# Side-chain preferences of a nanobody against a Rhizobiaceae nodulation protein

The starting design is a nanobody (VHH) that sits across a helical surface of a nodulation protein from Rhizobiaceae, reaching it with all three complementarity-determining loops (CDRs).

Target sequence: MDEDATAAISRFPDRSRAIRDLMAHNDGFRDMCSDLAVAEAELQKWRTSADPRRDRRIDEYLVLVEELAVEIANTLDAAAVVPFPKR

Starting nanobody: EVQLVESGGGLVQPGRSLTLSCAASGFSGKIRIMGWYRQAPGKQRELVAAILGDITDYADSVKGRFTISRDNAKNSIYLQMNSLRPEDTALYYCAAEDLLRGKTYWGQGTQVTVSS

The predicted pose of the binder on its target:
């Protein structure tokens, strides 16, 4: 659970409680956070690669990471406007 | 089911233009690289153009002549091919790459033939 949130919390440290709260209630948001972690891990792997495609793959993963970060931020912003349902 | 459906191929004279279209369906997420590859008889399939977000990439042989674009509302990509040459003759494939899951999806291809 907390491992799925680590990449997102690292990028948005001031929003960690909101991230954890939204992950508890929103499977799509949890998937976004998991995808961000995978994308960042793949980016680091490619940075040390000897593969001729390295520079292209780095560029591609940088775009994926940034698009995921934007989606996460937008989802957090939208959740801040609409109160969570009571349990 | 992921599906990619190409259209717009055909027989054209050198110097003319064509627009290829690829409609995608069945994807659960929106973050993916989409692009066009081509394969001429007896040659390996090669990247022609790719798009992810606002980032585009082109093969050197098509730069300045071909333009890739995306319409997210229609879940489609396009390849505008100008100043066509006989060397552009190939079967053109739409592709979608899910780099997070390591999977590439391919269309069936649309033939482009540039001949006088």
């Amino acid at each position: 659970m907390d491992e799925d949130a680590t990449a997102a919390i690292s990028r948005f440290p001031d929003r960690s409680r909101a991230i954890r709260d939204l992950m508890a209630h929103n499977d799509g948001f949890r998937d976004m956070c998991s995808d961000l972690a995978v994308a960042e891990a793949e980016l680091q792997k490619w940075r040390t690669s000897a593969d001729p495609r390295r520079d292209r793959r780095i560029d591609e993963y940088l775009v994926l990471v940034e698009e995921l970060a934007v989606e996460i931020a937008n989802t957090l912003d939208a959740a801040a406007v609409v109160p969570f349902p009571k349990r | 089911e992921v599906q990619l459906v190409e259209s717009g191929g055909g027989l054209v004279q050198p110097g003319r233009s064509l627009t290829l279209s690829c409609a995608a369906s069945g994807f659960s997420g929106k973050i993916r690289i989409m692009g066009w590859y081509r394969q001429a008889p007896g040659k390996q399939r090669e990247l022609v153009a790719a798009i992810l977000g606002d980032i585009t990439d082109y093969a050197d042989s098509v730069k300045g002549r071909f333009t890739i674009s995306r319409d997210n509302a229609k879940n489609s990509i396009y390849l505008q091919m100008n100043s066509l040459r006989p060397e552009d003759t190939a079967l053109y494939y739409c592709a979608a790459e899910d780099l997070l899951r390591g999977k590439t999806y391919w269309g069936q291809g649309t033939q482009v033939t540039v001949s006088s």

All structures and binding effects described here are computed, and none is measured. Numbering runs sequentially along each chain and follows no antibody scheme.

The target surface mixes acidic and hydrophobic side chains. In the binder's CDR1, K30 forms a salt bridge with target E71, I31 rests on target L64, E67 and L68, and I33 meets target E60. In CDR2, L52 lies against target E60 and V63, and I55 also touches that valine. In CDR3, E97 pairs with target R57 and R101 with target D35. Between them, L99 engages target Y61 through packing and a backbone hydrogen bond, while L100 covers target D35, V38 and A39.

## CDR1 and CDR3 around target L64

The first variant, I31H, replaces the isoleucine resting on target L64, E67 and L68. The predicted outcome is a large gain in binding, and this variant becomes the running best. The histidine stays against target E67 and L68 and hydrogen-bonds to E67 and E71. Its ring probably suits this acidic patch because it can both pack and donate hydrogen bonds.

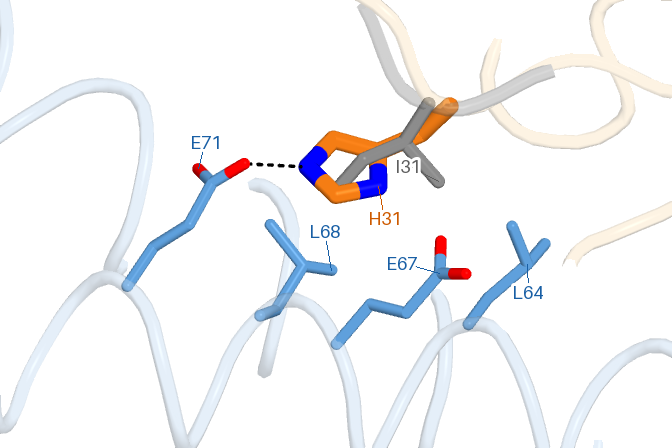
I31H beside target L64, E67, L68 and E71, with the old side chain gray, the new one orange and target residues blue. In every panel, a dashed line is a polar contact in that particular model; the text follows the consensus of the predictions, so the two can differ.

L99W enlarges a leucine that now touches target E60, Y61 and L64. One would expect this variant to bind far more weakly than the running best. It yields no reliable pose, so its contacts are unknown, although the indole may simply be too bulky.

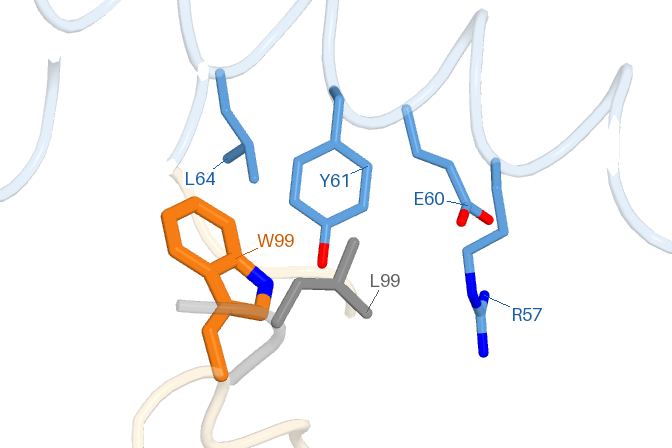
L99W laid onto the earlier design's pose, with target R57, E60, Y61 and L64.

L99G removes the same side chain from target E60, Y61 and L64. The model suggests that this leaves affinity much lower, again without a dependable pose. Glycine offers no side-chain packing and may also loosen the loop.

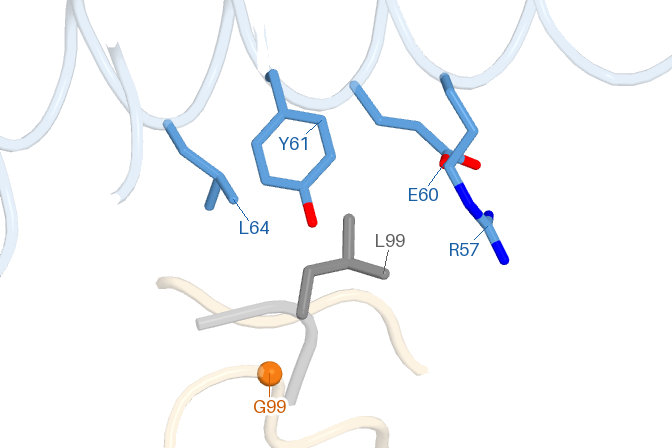
L99G laid onto the earlier design's pose, with target R57, E60, Y61 and L64.

## CDR2 around target V63

L52H alters the leucine lying on target E60, V63 and L64. The computed outcome is a loss of binding. Histidine keeps target E60 and V63 but gives up L64, and the bridge from binder R101 to target D35 also lapses. A polar ring seems a poorer match for this partly hydrophobic spot.

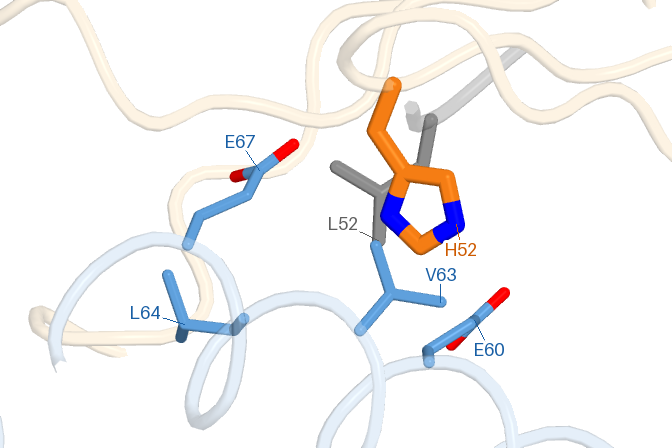
L52H with target E60, V63, L64 and E67.

I55F puts an aromatic ring where isoleucine meets target D59, E60 and V63. This variant is expected to bind about as tightly as the running best. Phenylalanine touches the same residues, suggesting that either hydrophobic shape serves, and contacts gained elsewhere bring no evident benefit.

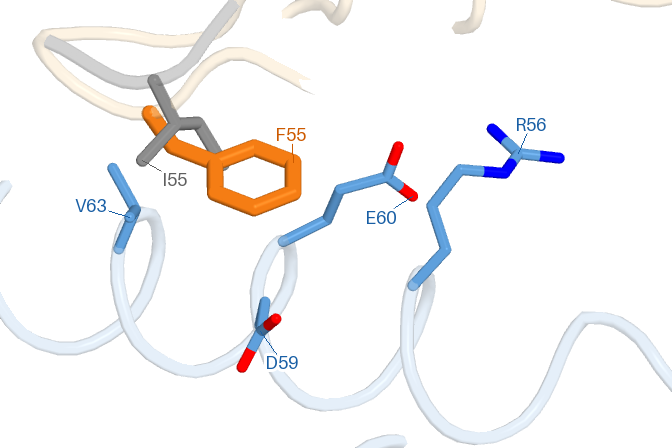
I55F with target R56, D59, E60 and V63.

G53N adds an amide where glycine only grazes target V63 and E67. Modelled affinity ends up lower than before. The asparagine hydrogen-bonds to target E67, but binder H31, L52 and I55 lose packing against target E71, L64 and D59, respectively. The new bond apparently fails to repay that cost.

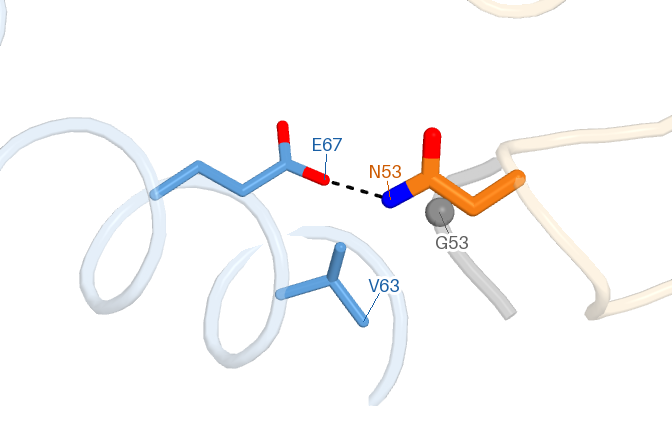
G53N with target V63 and E67.

## The target helix from R57 to E67

E97D shortens the binder side chain that pairs with target R57. The predicted result is no real change in binding, and I31H remains the running best. Aspartate makes no lasting target contact, which implies that the salt bridge contributes little.

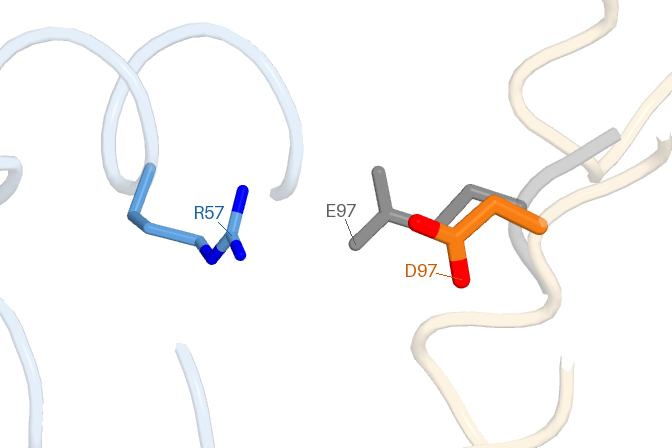
E97D with target R57.

I33V trims the isoleucine touching target E60. One would expect tighter binding from this variant, and the swap joins I31H in the running best. Valine still meets target E60, while binder H31 gains target L64 and loses both its hydrogen bond to target E67 and its packing on target E71. These shifts do not clearly explain the gain.

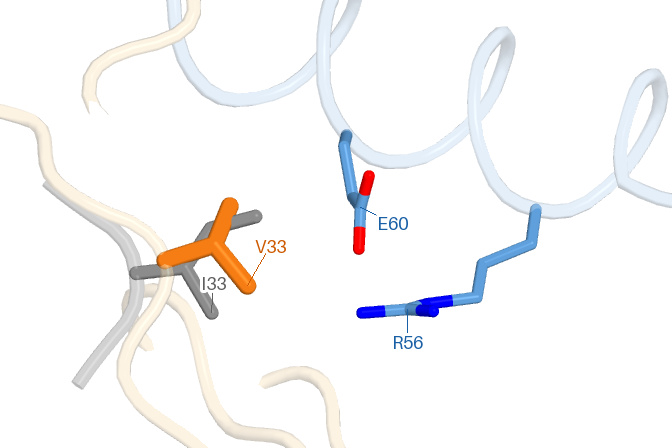
I33V with target R56 and E60.

G53I places a branched hydrocarbon where glycine now just brushes target E67. The model puts affinity higher than before, making I31H/I33V/G53I the running best. The isoleucine lies across target V63, L64 and E67, and binder K30 gains a bridge to target E67, although CDR1 loses some packing. Given the asparagine result, hydrophobic coverage seems more useful here than a hydrogen bond.

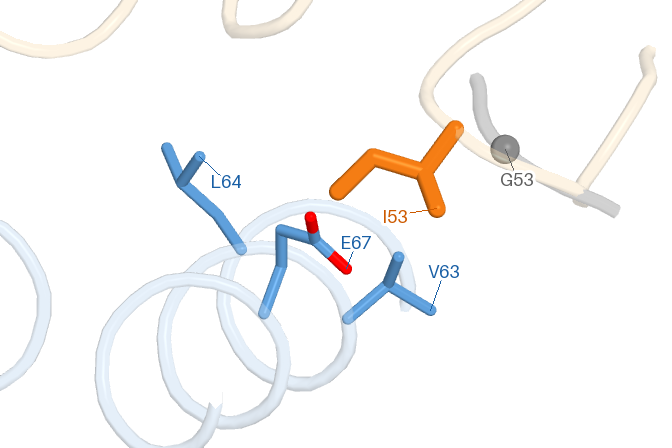
G53I with target V63, L64 and E67.

V33H replaces a valine that now scarcely reaches target E60. The outcome is a large predicted loss of binding. Histidine both packs against target E60 and hydrogen-bonds to it, so the contacts do not account for the loss. The site may accommodate aliphatic side chains more easily than a polar ring.

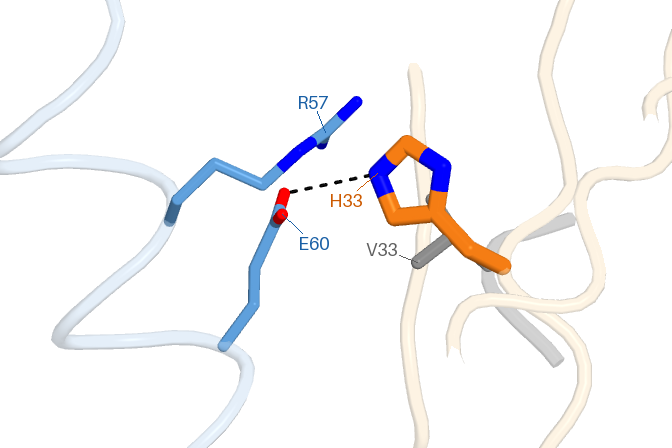
V33H with target R57 and E60.

## CDR3 between target D35 and Y61

L100I moves the branch point of the side chain covering target D35, V38, A39 and L64. Binding is expected to stay about as tight, and the swap is not carried forward. Isoleucine covers the same residues, so the exact branching probably matters little.

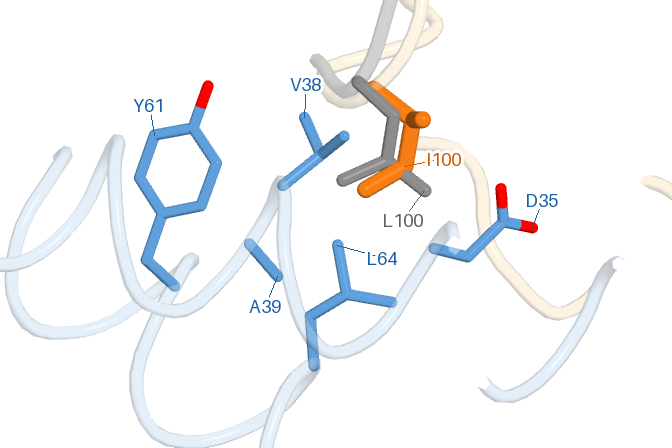
L100I with target D35, V38, A39, Y61 and L64.

R101H exchanges the arginine that pairs with target D35. The model suggests that affinity stays roughly where it was, and the running best keeps arginine. Histidine hydrogen-bonds to the same aspartate, so either this bond compensates or the salt bridge adds little.

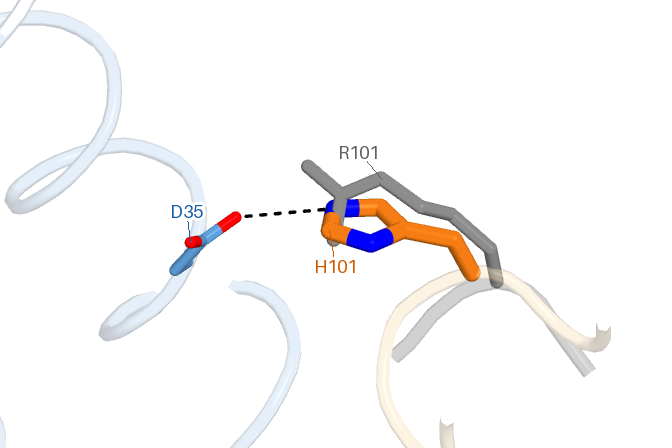
R101H with target D35.

L99D introduces a carboxylate where leucine lies against target R57, E60 and Y61, with its backbone bonded to that tyrosine. The computed outcome is a severe loss of binding. No trustworthy pose emerges, but burying a negative charge near target E60 would plausibly be costly.

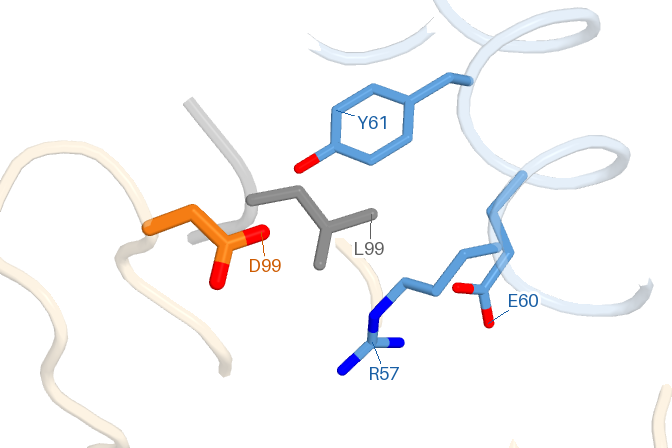
L99D laid onto the earlier design's pose, with target R57, E60 and Y61.

L99W is next applied to the current running best, replacing the leucine on target R57, E60 and Y61. One would expect far weaker binding, and once more the binder cannot be placed with confidence. Together, the swaps at this position suggest a need for a hydrophobic side chain of moderate size.

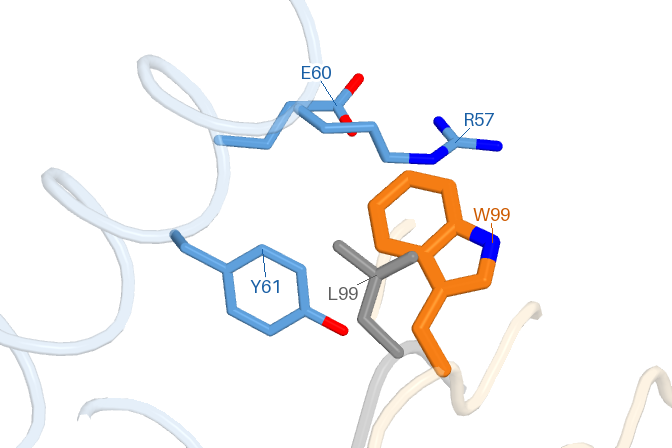
L99W with target R57, E60 and Y61.

## CDR1 and the flanks of the interface

K30Y/L100N changes both the lysine paired with target E67 and E71 and the leucine on target D35, V38, A39 and L64. Modelled affinity falls far below that of the running best. The pose shifts, leaving the tyrosine against target E67 and the asparagine against target E42. Lost charge pairing and lost hydrophobic cover could each contribute, and their effects cannot be separated.

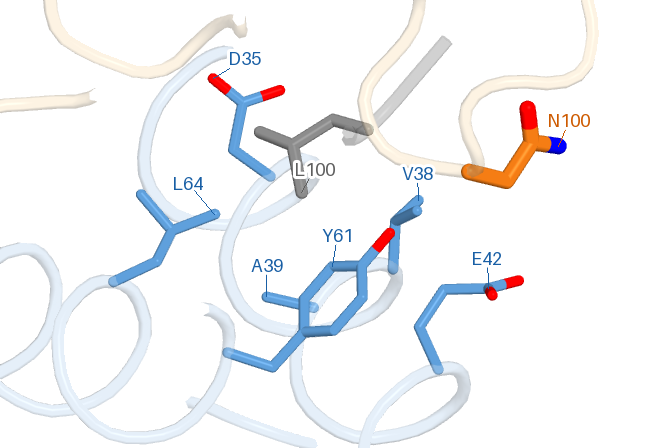
L100N with target D35, V38, A39, E42, Y61 and L64.

R32V/V33I replaces an arginine with no persistent target contact and a valine at the fringe of target E60. The predicted outcome is a gain in binding, and both swaps enter the running best. The restored isoleucine packs against target E60, while binder V32 makes no steady contact. Either fuller packing or an indirect effect on the loop could be responsible, so neither swap earns the credit alone.

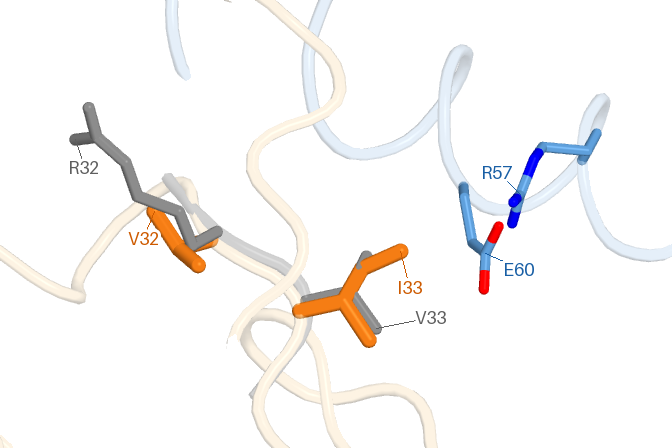
R32V/V33I with target R57 and E60.

## CDR2 over target E60 and L64

L52T/T56S alters the leucine on target E60 and L64 and the threonine whose backbone hydrogen-bonds to target R56. This variant is expected to bind far more weakly than the running best. Binder T52 keeps only target E60, binder S56 has no stable partner, and CDR1 loses polar contacts to target E67 and E71. Either swap may underlie the loss.

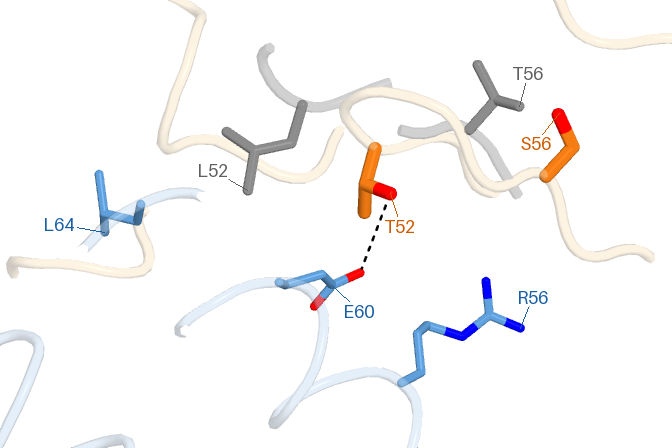
L52T/T56S with target R56, E60 and L64.

L52K substitutes a charged chain for that leucine on target E60 and L64. The model suggests that this leaves affinity much lower. Lysine abandons the packing and pairs with target E67, which loses its bridge to binder K30. The swap thus appears to sacrifice hydrophobic contact merely to trade one salt bridge for another.

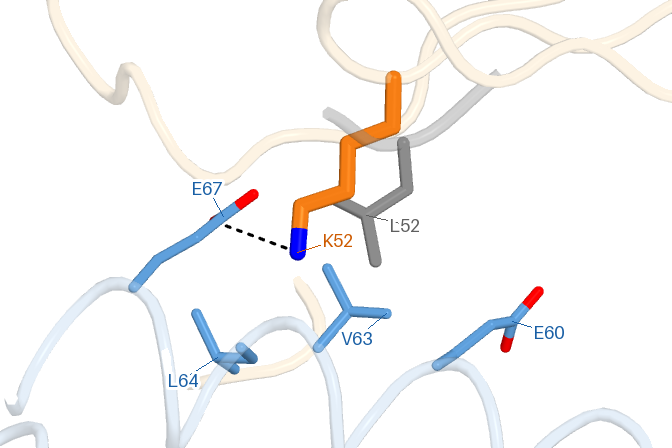
L52K with target E60, V63, L64 and E67.

L52S/R101L changes the same leucine together with the arginine paired with target D35. The computed result is a large loss of binding. Serine touches only target E60, binder L101 finds no steady partner, and binder K30, H31 and I53 lose contacts. The swaps are confounded, although every replacement of binder L52 forfeits its contact with target L64.

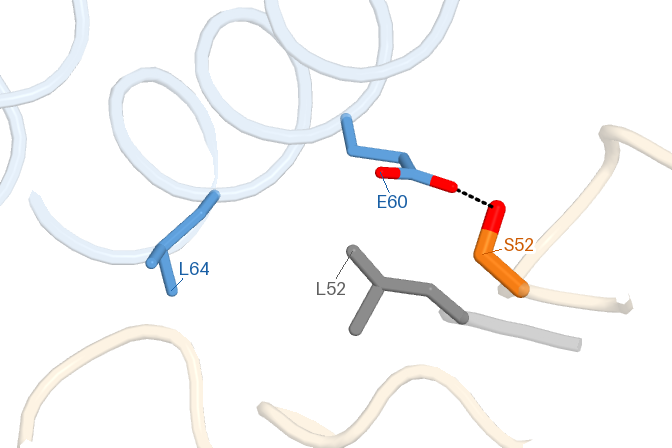
L52S with target E60 and L64.

## The interface as a whole

The best design overall is I31H/R32V/G53I, with binder position 33 back at its starting isoleucine. Its interface is modelled with confidence, and it is predicted to bind far more tightly than the starting design.

Final nanobody: EVQLVESGGGLVQPGRSLTLSCAASGFSGKHVIMGWYRQAPGKQRELVAAILIDITDYADSVKGRFTISRDNAKNSIYLQMNSLRPEDTALYYCAAEDLLRGKTYWGQGTQVTVSS

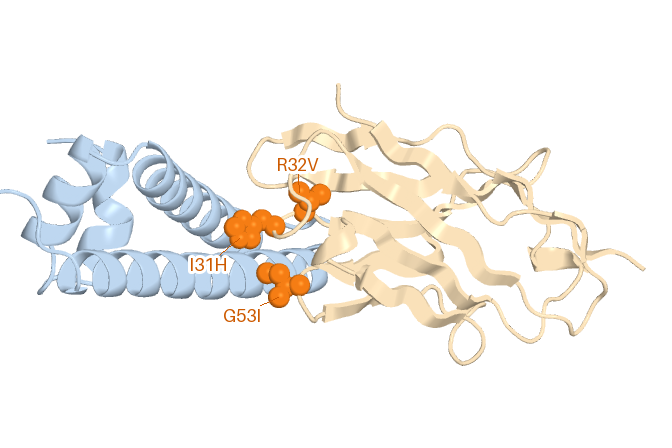
The whole final complex, with the target pale blue, the binder pale orange and side chains that differ from the start as orange spheres.

The predictions favor a core of medium-sized aliphatic side chains, with binder L52, I53, L99 and L100 converging on target L64 and spreading over target V63, Y61 and A39. Leucine is preferred to every alternative tried at binder positions 52 and 99, whereas position 100 also accepts isoleucine and nearby position 55 accepts phenylalanine. Binder position 33 suits valine or isoleucine, the latter favored in combination with V32.

At the acidic edge, the predictions favor histidine at binder position 31, where it can both pack and hydrogen-bond to target E71. Binder K30 supplies a complementary charge beside it, although its contribution is not isolated. The salt bridges from binder E97 and R101 appear more replaceable.

The changes to avoid, on these predictions, are glycine, aspartate or tryptophan at binder position 99, polar or charged residues at 52, asparagine at 53, histidine at 33, and the K30Y/L100N pair. In the modelled complexes, a new hydrogen bond or salt bridge does not make up for packing lost from the hydrophobic core.